Reading a nanobody interface with thymidylate synthase

The target is thymidylate synthase from Nonlabens: MNPVKVDQFDFGQLEYYSCFVIGKIDPNVVVDDNVAKVLLNSSKKYFGKNKYVYISDREIGHNVDLSVYKYVDAKRVIGIAIVSSHREELIVSAGKEQAAYSGSFGVFNTMDSAISWAESLVEGQDQ

The starting binder is a nanobody: QVQLVESGGGLVQAGASLRLSCAASGSTVNSVSAILGWYRQAPGKQRELVAAIANYNGYTNYADSVKGRFTISRDRAKNMVYLQMNSLKPEDTAVYYCNFFRPRIGSTEESWGQGTQVTVSS

Co-folded model of the target and the binder:
């Protein structure tokens, strides 16, 4: 699976596709204000005014400071997906993130199911 | 199933221009997740990406060797993908393939055209 663009950072990377982006953040990183702003600025440059879905690849896992969701514009980031083959171990922490995020939120065992969900969300937008 | 038919290849002199066309058809060709592209394969070499365009946001990506010389574009109404090739060099000689790709890890929907030959003489 080949992304259209990759933004590489010292804390992870963003893999950009047509209507979604996959975030792969290093396991010793906390996604705090500084990291979140870098991710959001990079995504804003790529998607512009288009609505999109952020897919968090958490197979290895990382930590998120819940306060960063204050910076997420749910009118642009219309969906957030969490992906891990260990989904059941993430349900409590993902529930806290879901409560902090005002858009559509999902937790998935496989990347393919998250991608299908993202596609359906974007296709469902009235333009 | 997406089907792709290339045209516009030929023999040209170095420094010339060519425009490749790809007619795309199928129920998923306009999917928001789809990426359309051009690849090329020179004799004895592996197939390499030349240019890609994302269906949804129109973002384009190019191989370093063609940046500034080649332009990918799409006509959504006609389901056409184009590759404008300017300032052609002998090293651009290859079979050029149109590609359709809808990202999946387990069951990627991908289609290839049969290819069109581009030959650039010095």
């Amino acid at each position: 699976m080949n992304p259209v663009k990759v933004d590489q950072f010292d804390f992870g990377q963003l893999e950009y596709y047509s209507c979604f982006v996959i975030g792969k953040i290093d396991p010793n990183v906390v996604v705090d204000d500084n990291v979140a702003k870098v991710l959001l600025n990079s995504s804003k440059k790529y998607f512009g005014k288009n609505k999109y879905v952020y897919i968090s690849d958490r197979e290895i896992g990382h930590n998120v400071d819940l306060s960063v969701y204050k910076y997420v514009d749910a009118k642009r980031v219309i969906g957030i997906a969490i992906v891990s083959s260990h989904r059941e171990e993430l349900i409590v922490s993902a529930g806290k993130e879901q409560a902090a995020y005002s858009g559509s939120f999902g937790v998935f065992n496989t990347m393919d199911s998250a991608i299908s969900w993202a596609e359906s969300l974007v296709e469902g937008q009235d333009q | 199933q997406v089907q792709l038919v290339e045209s516009g290849g030929g023999l040209v002199q170095a420094g010339a221009s060519l425009r490749l066309s790809c007619a795309a058809s199928g129920s998923t060709v306009n999917s928001v997740s789809a990426i359309l592209g051009w690849y090329r394969q020179a004799p004895g070499k592996q197939r390499e990406l030349v240019a890609a365009i994302a269906n949804y946001n129109g973002y384009t990506n190019y191989a370093d060797s063609v940046k500034g010389r080649f332009t990918i574009s799409r006509d959504r109404a006609k389901n056409m993908v184009y590759l404008q090739m300017n300032s052609l060099k002998p090293e651009d000689t290859a079979v050029y393939y149109c590609n359709f790709f809808r990202p999946r890890i387990g069951s990627t929907e991908e289609s290839w055209g049969q290819g069109t030959q581009v030959t650039v003489s010095s």

Numbering runs sequentially along each chain, not by an antibody scheme. The site joins the target's N-terminus, its loops around Ser18 and Asn50, and a helix bearing the acidic Asp112, Glu119 and Glu123. The binder's CDR1 lies against Glu119, CDR2 covers Ser18, Val4 and Tyr46, and CDR3 stretches from Met1 to the helix.

All structures and outcomes here are model predictions, and experiments might show otherwise. Each trial is compared with the parent sequence, the best design up to that point.

Can a variant with Asn57Phe, Tyr59Ile, Arg102Lys and Pro103Ile out-bind the starting sequence? No, it is predicted to fall far short. In the parent sequence, Asn57 and Tyr59 touch target Tyr46, Arg102 pairs with target Glu119, and Pro103 rests against target Met1, Tyr17 and Phe20. The variant cannot be placed reliably, and no single substitution can be blamed.

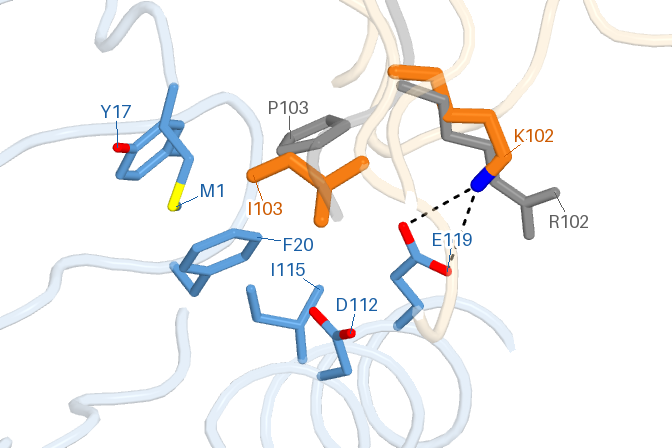
Pro103Ile and Arg102Lys near target Met1, Tyr17, Phe20 and Glu119, with old side chains gray, new ones orange and target residues blue. Dashes in these pictures mark polar contacts in a single prediction; the text counts only contacts that most of the models share.

What happens to binding with Ile105Asn? It likely stays put, and the substitution is not kept. Isoleucine lies against target Met1 and Met111, with a backbone hydrogen bond to Asp112, whereas asparagine makes no lasting contact. The tie suggests that isoleucine's contacts contribute little on balance.

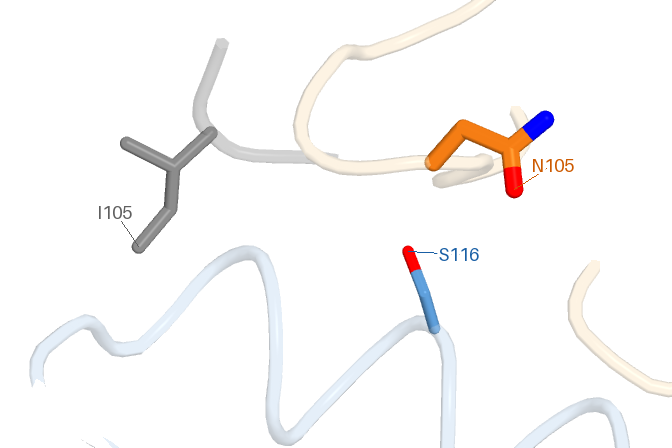
Ile105Asn near target Ser116, with the old binder laid onto the new pose.

How do Val32Arg, Tyr56Gly, Tyr59Phe and Gly106Ser change binding? They erode it severely in the model, leaving no dependable bound structure. Glycine removes a ring that lay across target Ser18, Cys19 and Val122, and arginine may crowd valine's place beside the helix. Either could matter, but neither is tested alone.

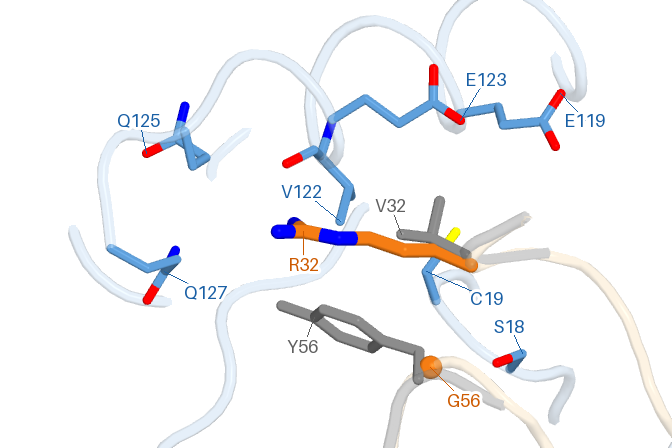
Val32Arg and Tyr56Gly laid onto the earlier pose, near target Ser18, Cys19, Glu119 and Val122.

Which binds more tightly, the Ile105Tyr variant or the parent sequence? The variant is predicted to, and it becomes the parent sequence. Tyrosine preserves the contacts with target Met1, Met111 and Asp112 and adds a hydrogen bond to Lys24. A nonpolar ring with a polar tip seems to suit this spot, even though binder Ser31 and Asn57 lose hydrogen bonds.

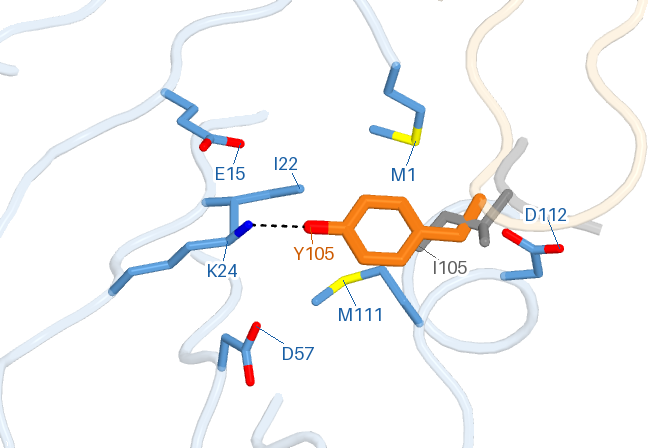
Ile105Tyr among target Met1, Lys24, Met111 and Asp112.

What affinity change is expected from Ser33Lys, Asn61Ile, Pro103Tyr and Arg104Lys? A large decrease. Binder Ser33 and Arg104 both engaged target Glu119, Asn61 bonded to the backbone of target Val4, and Pro103 touched target Met1 and Tyr17. Lysines near an acid may be no replacement for a precise fit, but the variant's placement is too uncertain to tell.

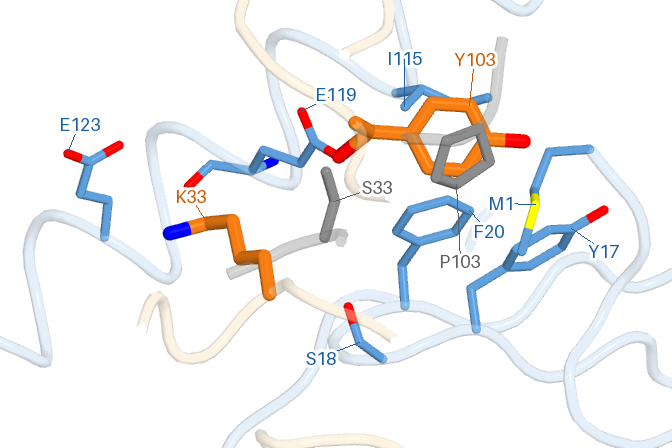
Ser33Lys and Pro103Tyr near target Met1, Tyr17 and Glu119.

Can Ser33Val, Ile35Val, Tyr59Ser and Tyr105Asn together beat the parent sequence? No, predicted binding is far weaker, with no trustworthy pose. Valine lacks the hydroxyl that Ser33 offered target Glu119, while the other substitutions shrink side chains that covered target Val4, Tyr46 and Met111. These losses may add up.

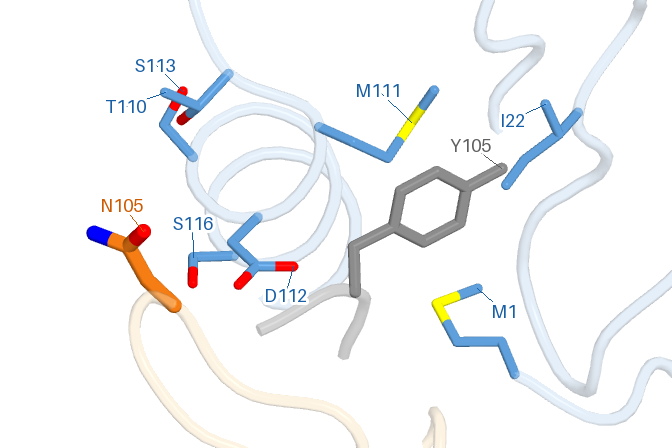
Tyr105Asn laid onto the earlier pose, near target Met1, Met111 and Asp112.

What happens to binding with Val32Ala, Tyr59Lys, Phe101Lys and Pro103Ile? It likely goes down. The binder shifts: Ala32 loses valine's contacts with target Ser18 and Glu119, Lys59 gives up target Val4, Lys5 and Tyr46, and Ile103 keeps target Tyr17 but not Met1. A new salt bridge from binder Arg104 to target Asp112 apparently cannot compensate.

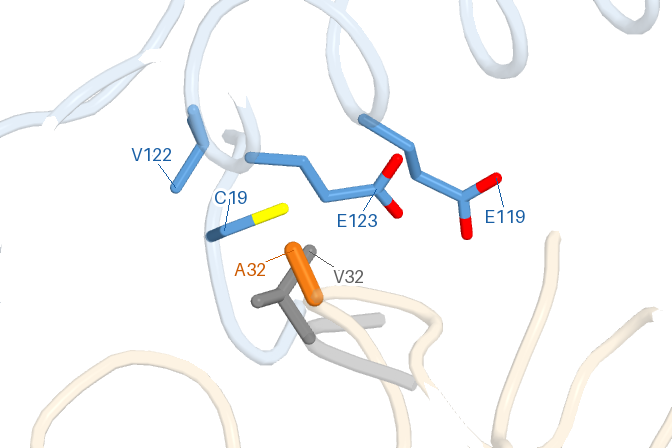
Val32Ala beside target Cys19, Glu119, Val122 and Glu123.

How does Arg102Leu change binding? It sharply erodes predicted binding. Arginine formed a salt bridge with target Glu119, which uncharged leucine cannot do, and the variant finds no well-defined position. Because this substitution stands alone, it points to that charge pair as an anchor.

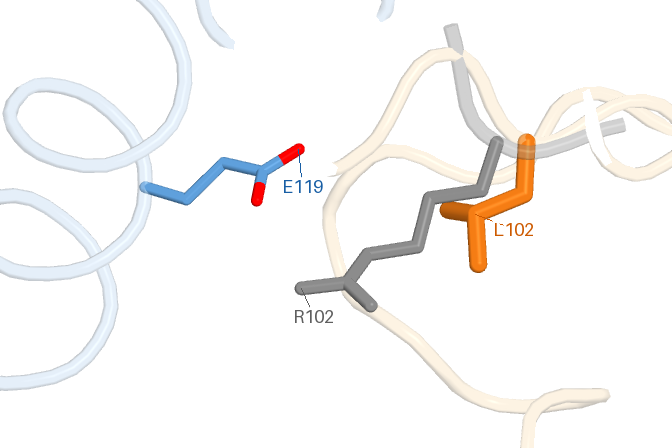
Arg102Leu beside target Glu119.

Which binds more tightly, the parent sequence or a variant with Ile35Leu, Ala54Pro, Tyr56His and Arg102Lys? The parent sequence does, by a wide predicted margin. The variant's contacts cannot be read with confidence. Proline might distort CDR2 beside target Ser18, histidine offers that loop a smaller ring, and lysine may meet target Glu119 less well than arginine.

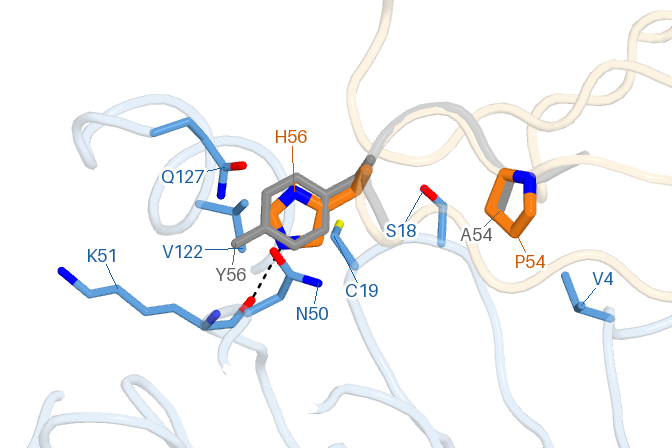
Tyr56His and Ala54Pro near target Ser18, Cys19, Asn50 and Lys51.

What affinity change is expected from Ala54Trp? A large decrease. The small methyl group of alanine sits directly against target Ser18, and with tryptophan no convincing complex emerges. There is probably no room for so bulky a side chain.

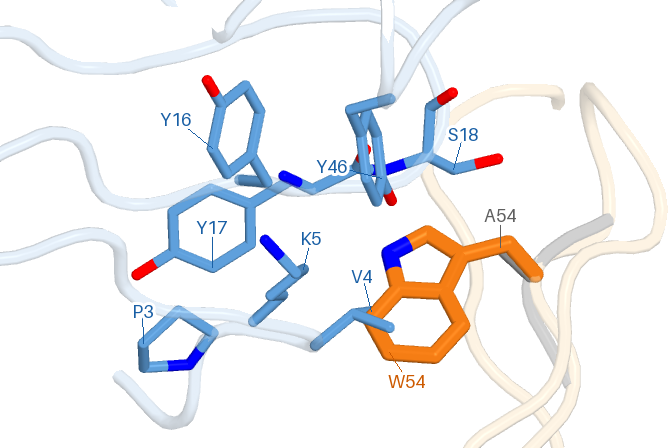
Ala54Trp laid onto the earlier pose, near target Val4, Tyr17, Ser18 and Tyr46.

Can the Phe101Tyr variant out-bind the parent sequence? Yes, it is predicted to, and Tyr101 is carried forward. Phenylalanine only grazed target Asn2, whereas tyrosine rests against it and hydrogen-bonds to its backbone. The added hydroxyl seems to turn a marginal contact into a useful one.

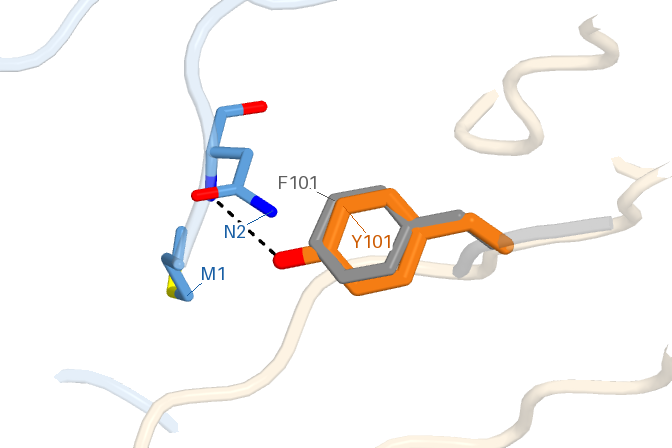
Phe101Tyr beside target Met1 and Asn2.

What happens to binding with Asn55Met? It likely goes down steeply. The backbone hydrogen bond to target Ser18 disappears, and binder Tyr56 no longer leans on target Lys51. This loosening of CDR2 may outweigh a new salt bridge from binder Arg76, in the framework, to target Asp126, at least in this sequence.

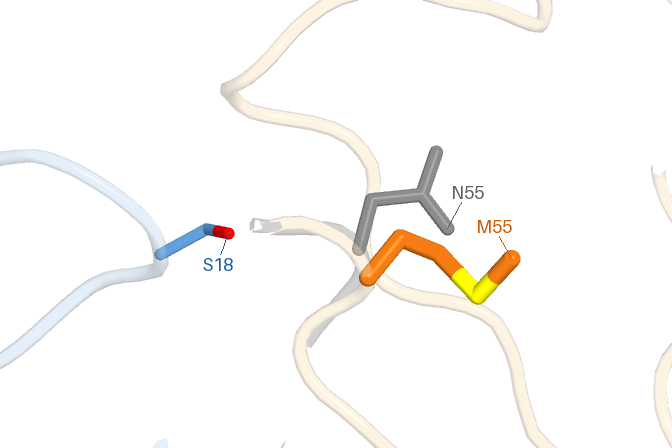
Asn55Met beside target Ser18.

How does Ser107Ile change binding? It weakens it in the model. Serine only brushed target Asp112, and isoleucine holds no contact, but nearby binder Arg104 loses its hold on target Ile115 and Ser116. The branched side chain may act indirectly, by altering the shape of CDR3.

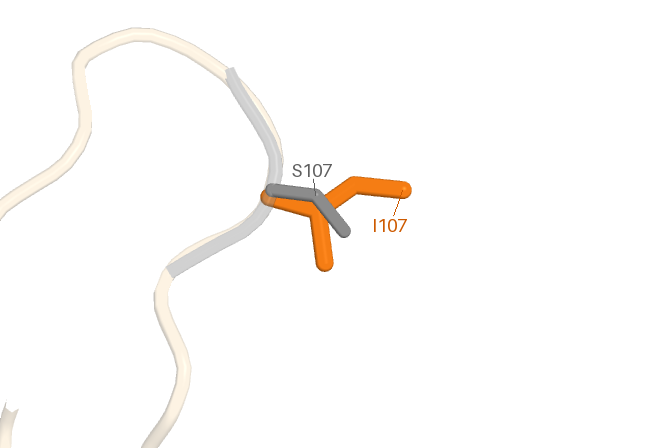
Ser107Ile, with no target residue close enough to be drawn.

Which binds more tightly, the parent sequence or a variant with Val29Ala, Asn55Met, Thr60Ala and Thr108Ser? The variant is predicted to, and all four substitutions are kept. Positions 29 and 60 have no stable target contact before or after, Ser108 just reaches target Met1, and Met55 skims target Ser18. Binder Arg76 again pairs with target Asp126, but it also did when Asn55Met alone fared badly. The other substitutions evidently change how methionine is tolerated, in a way the contacts do not explain.

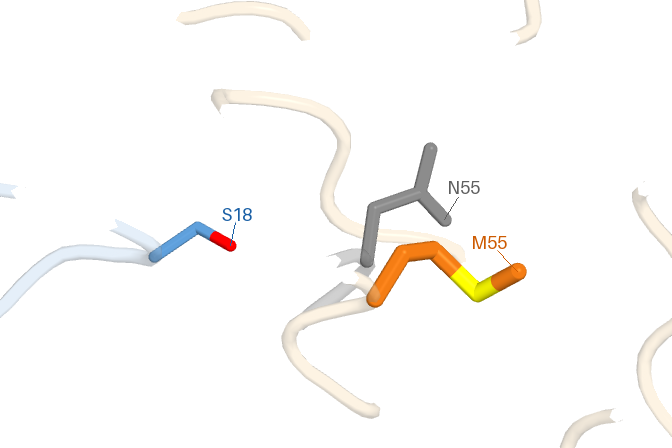
Asn55Met, one of this trial's substitutions, beside target Ser18.

What affinity change is expected from Val32Tyr? None to speak of, so valine stays. Tyrosine retains the contacts with target Ser18, Cys19, Val122 and Glu123, gives up Glu119, and gains a hydrogen bond to Asp126. Binder Ser31 and Asn57 gain hydrogen bonds too, a reminder that added contacts need not improve a design.

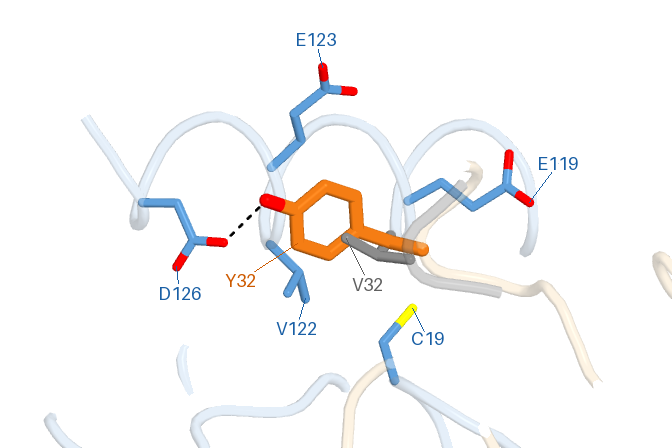
Val32Tyr near target Cys19, Val122, Glu123 and Asp126.

Can a variant with Met55Ser, Tyr56Pro, Arg102Tyr and Gly106Arg out-bind the parent sequence? No, it falls far short in the prediction and cannot be positioned reliably. It removes both the ring on the target's Ser18 loop and the charge facing Glu119, and replaces a glycine whose backbone bonded to target Asp112. The lost charge echoes Arg102Leu, though its share here is unknown.

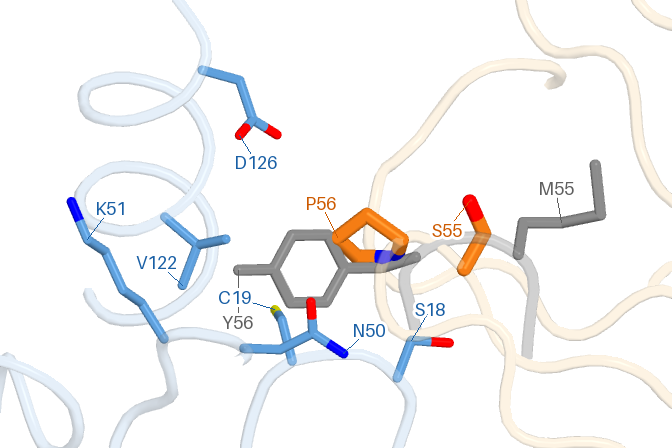
Tyr56Pro and Met55Ser near target Ser18, Cys19, Asn50 and Val122.

What happens to binding with Tyr59Phe? It likely stays put, and the parent sequence is retained. Both rings lie against target Val4, Lys5 and Tyr46, so the hydroxyl appears dispensable here.

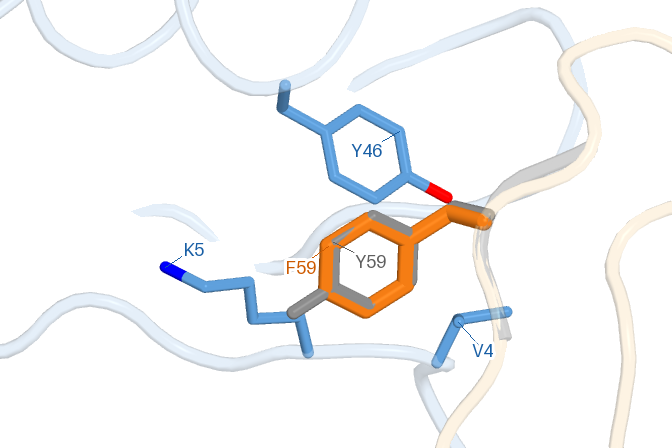
Tyr59Phe beside target Val4, Lys5 and Tyr46.

The best design carries Val29Ala, Asn55Met, Thr60Ala, Phe101Tyr, Ile105Tyr and Thr108Ser. Its interface is modelled with confidence, and it is predicted to bind far better than the start.

Its sequence is: QVQLVESGGGLVQAGASLRLSCAASGSTANSVSAILGWYRQAPGKQRELVAAIAMYNGYANYADSVKGRFTISRDRAKNMVYLQMNSLKPEDTAVYYCNFYRPRYGSSEESWGQGTQVTVSS

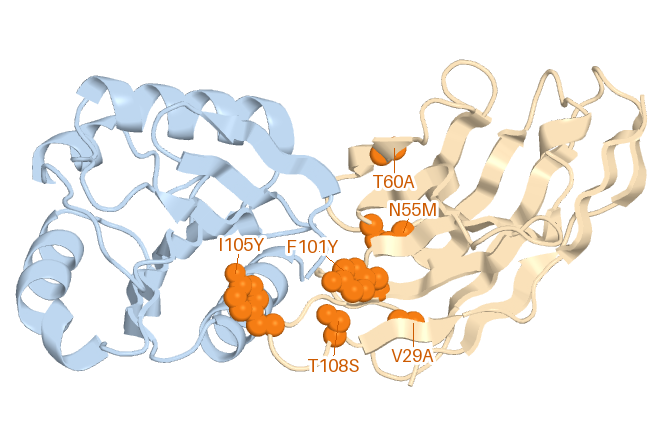
The final complex, with the target pale blue, the binder pale orange and side chains that differ from the start as orange spheres.

Against this target, the predictions favor a binder that meets Glu119 with Arg102, supported by Arg104 and Ser33. They favor tyrosines at binder positions 101 and 105, which combine packing with hydrogen bonds to target Asn2 and Lys24. In CDR2 they favor a small residue at 54, and the best design keeps rings at 56 and 59, although these were only removed alongside other substitutions. Binder position 59 accepts phenylalanine, and 32 accepts valine or tyrosine. The changes to avoid in the binder are losing the charge at 102, adding bulk at 54, placing isoleucine at 107, and introducing Met55 without its accompanying substitutions.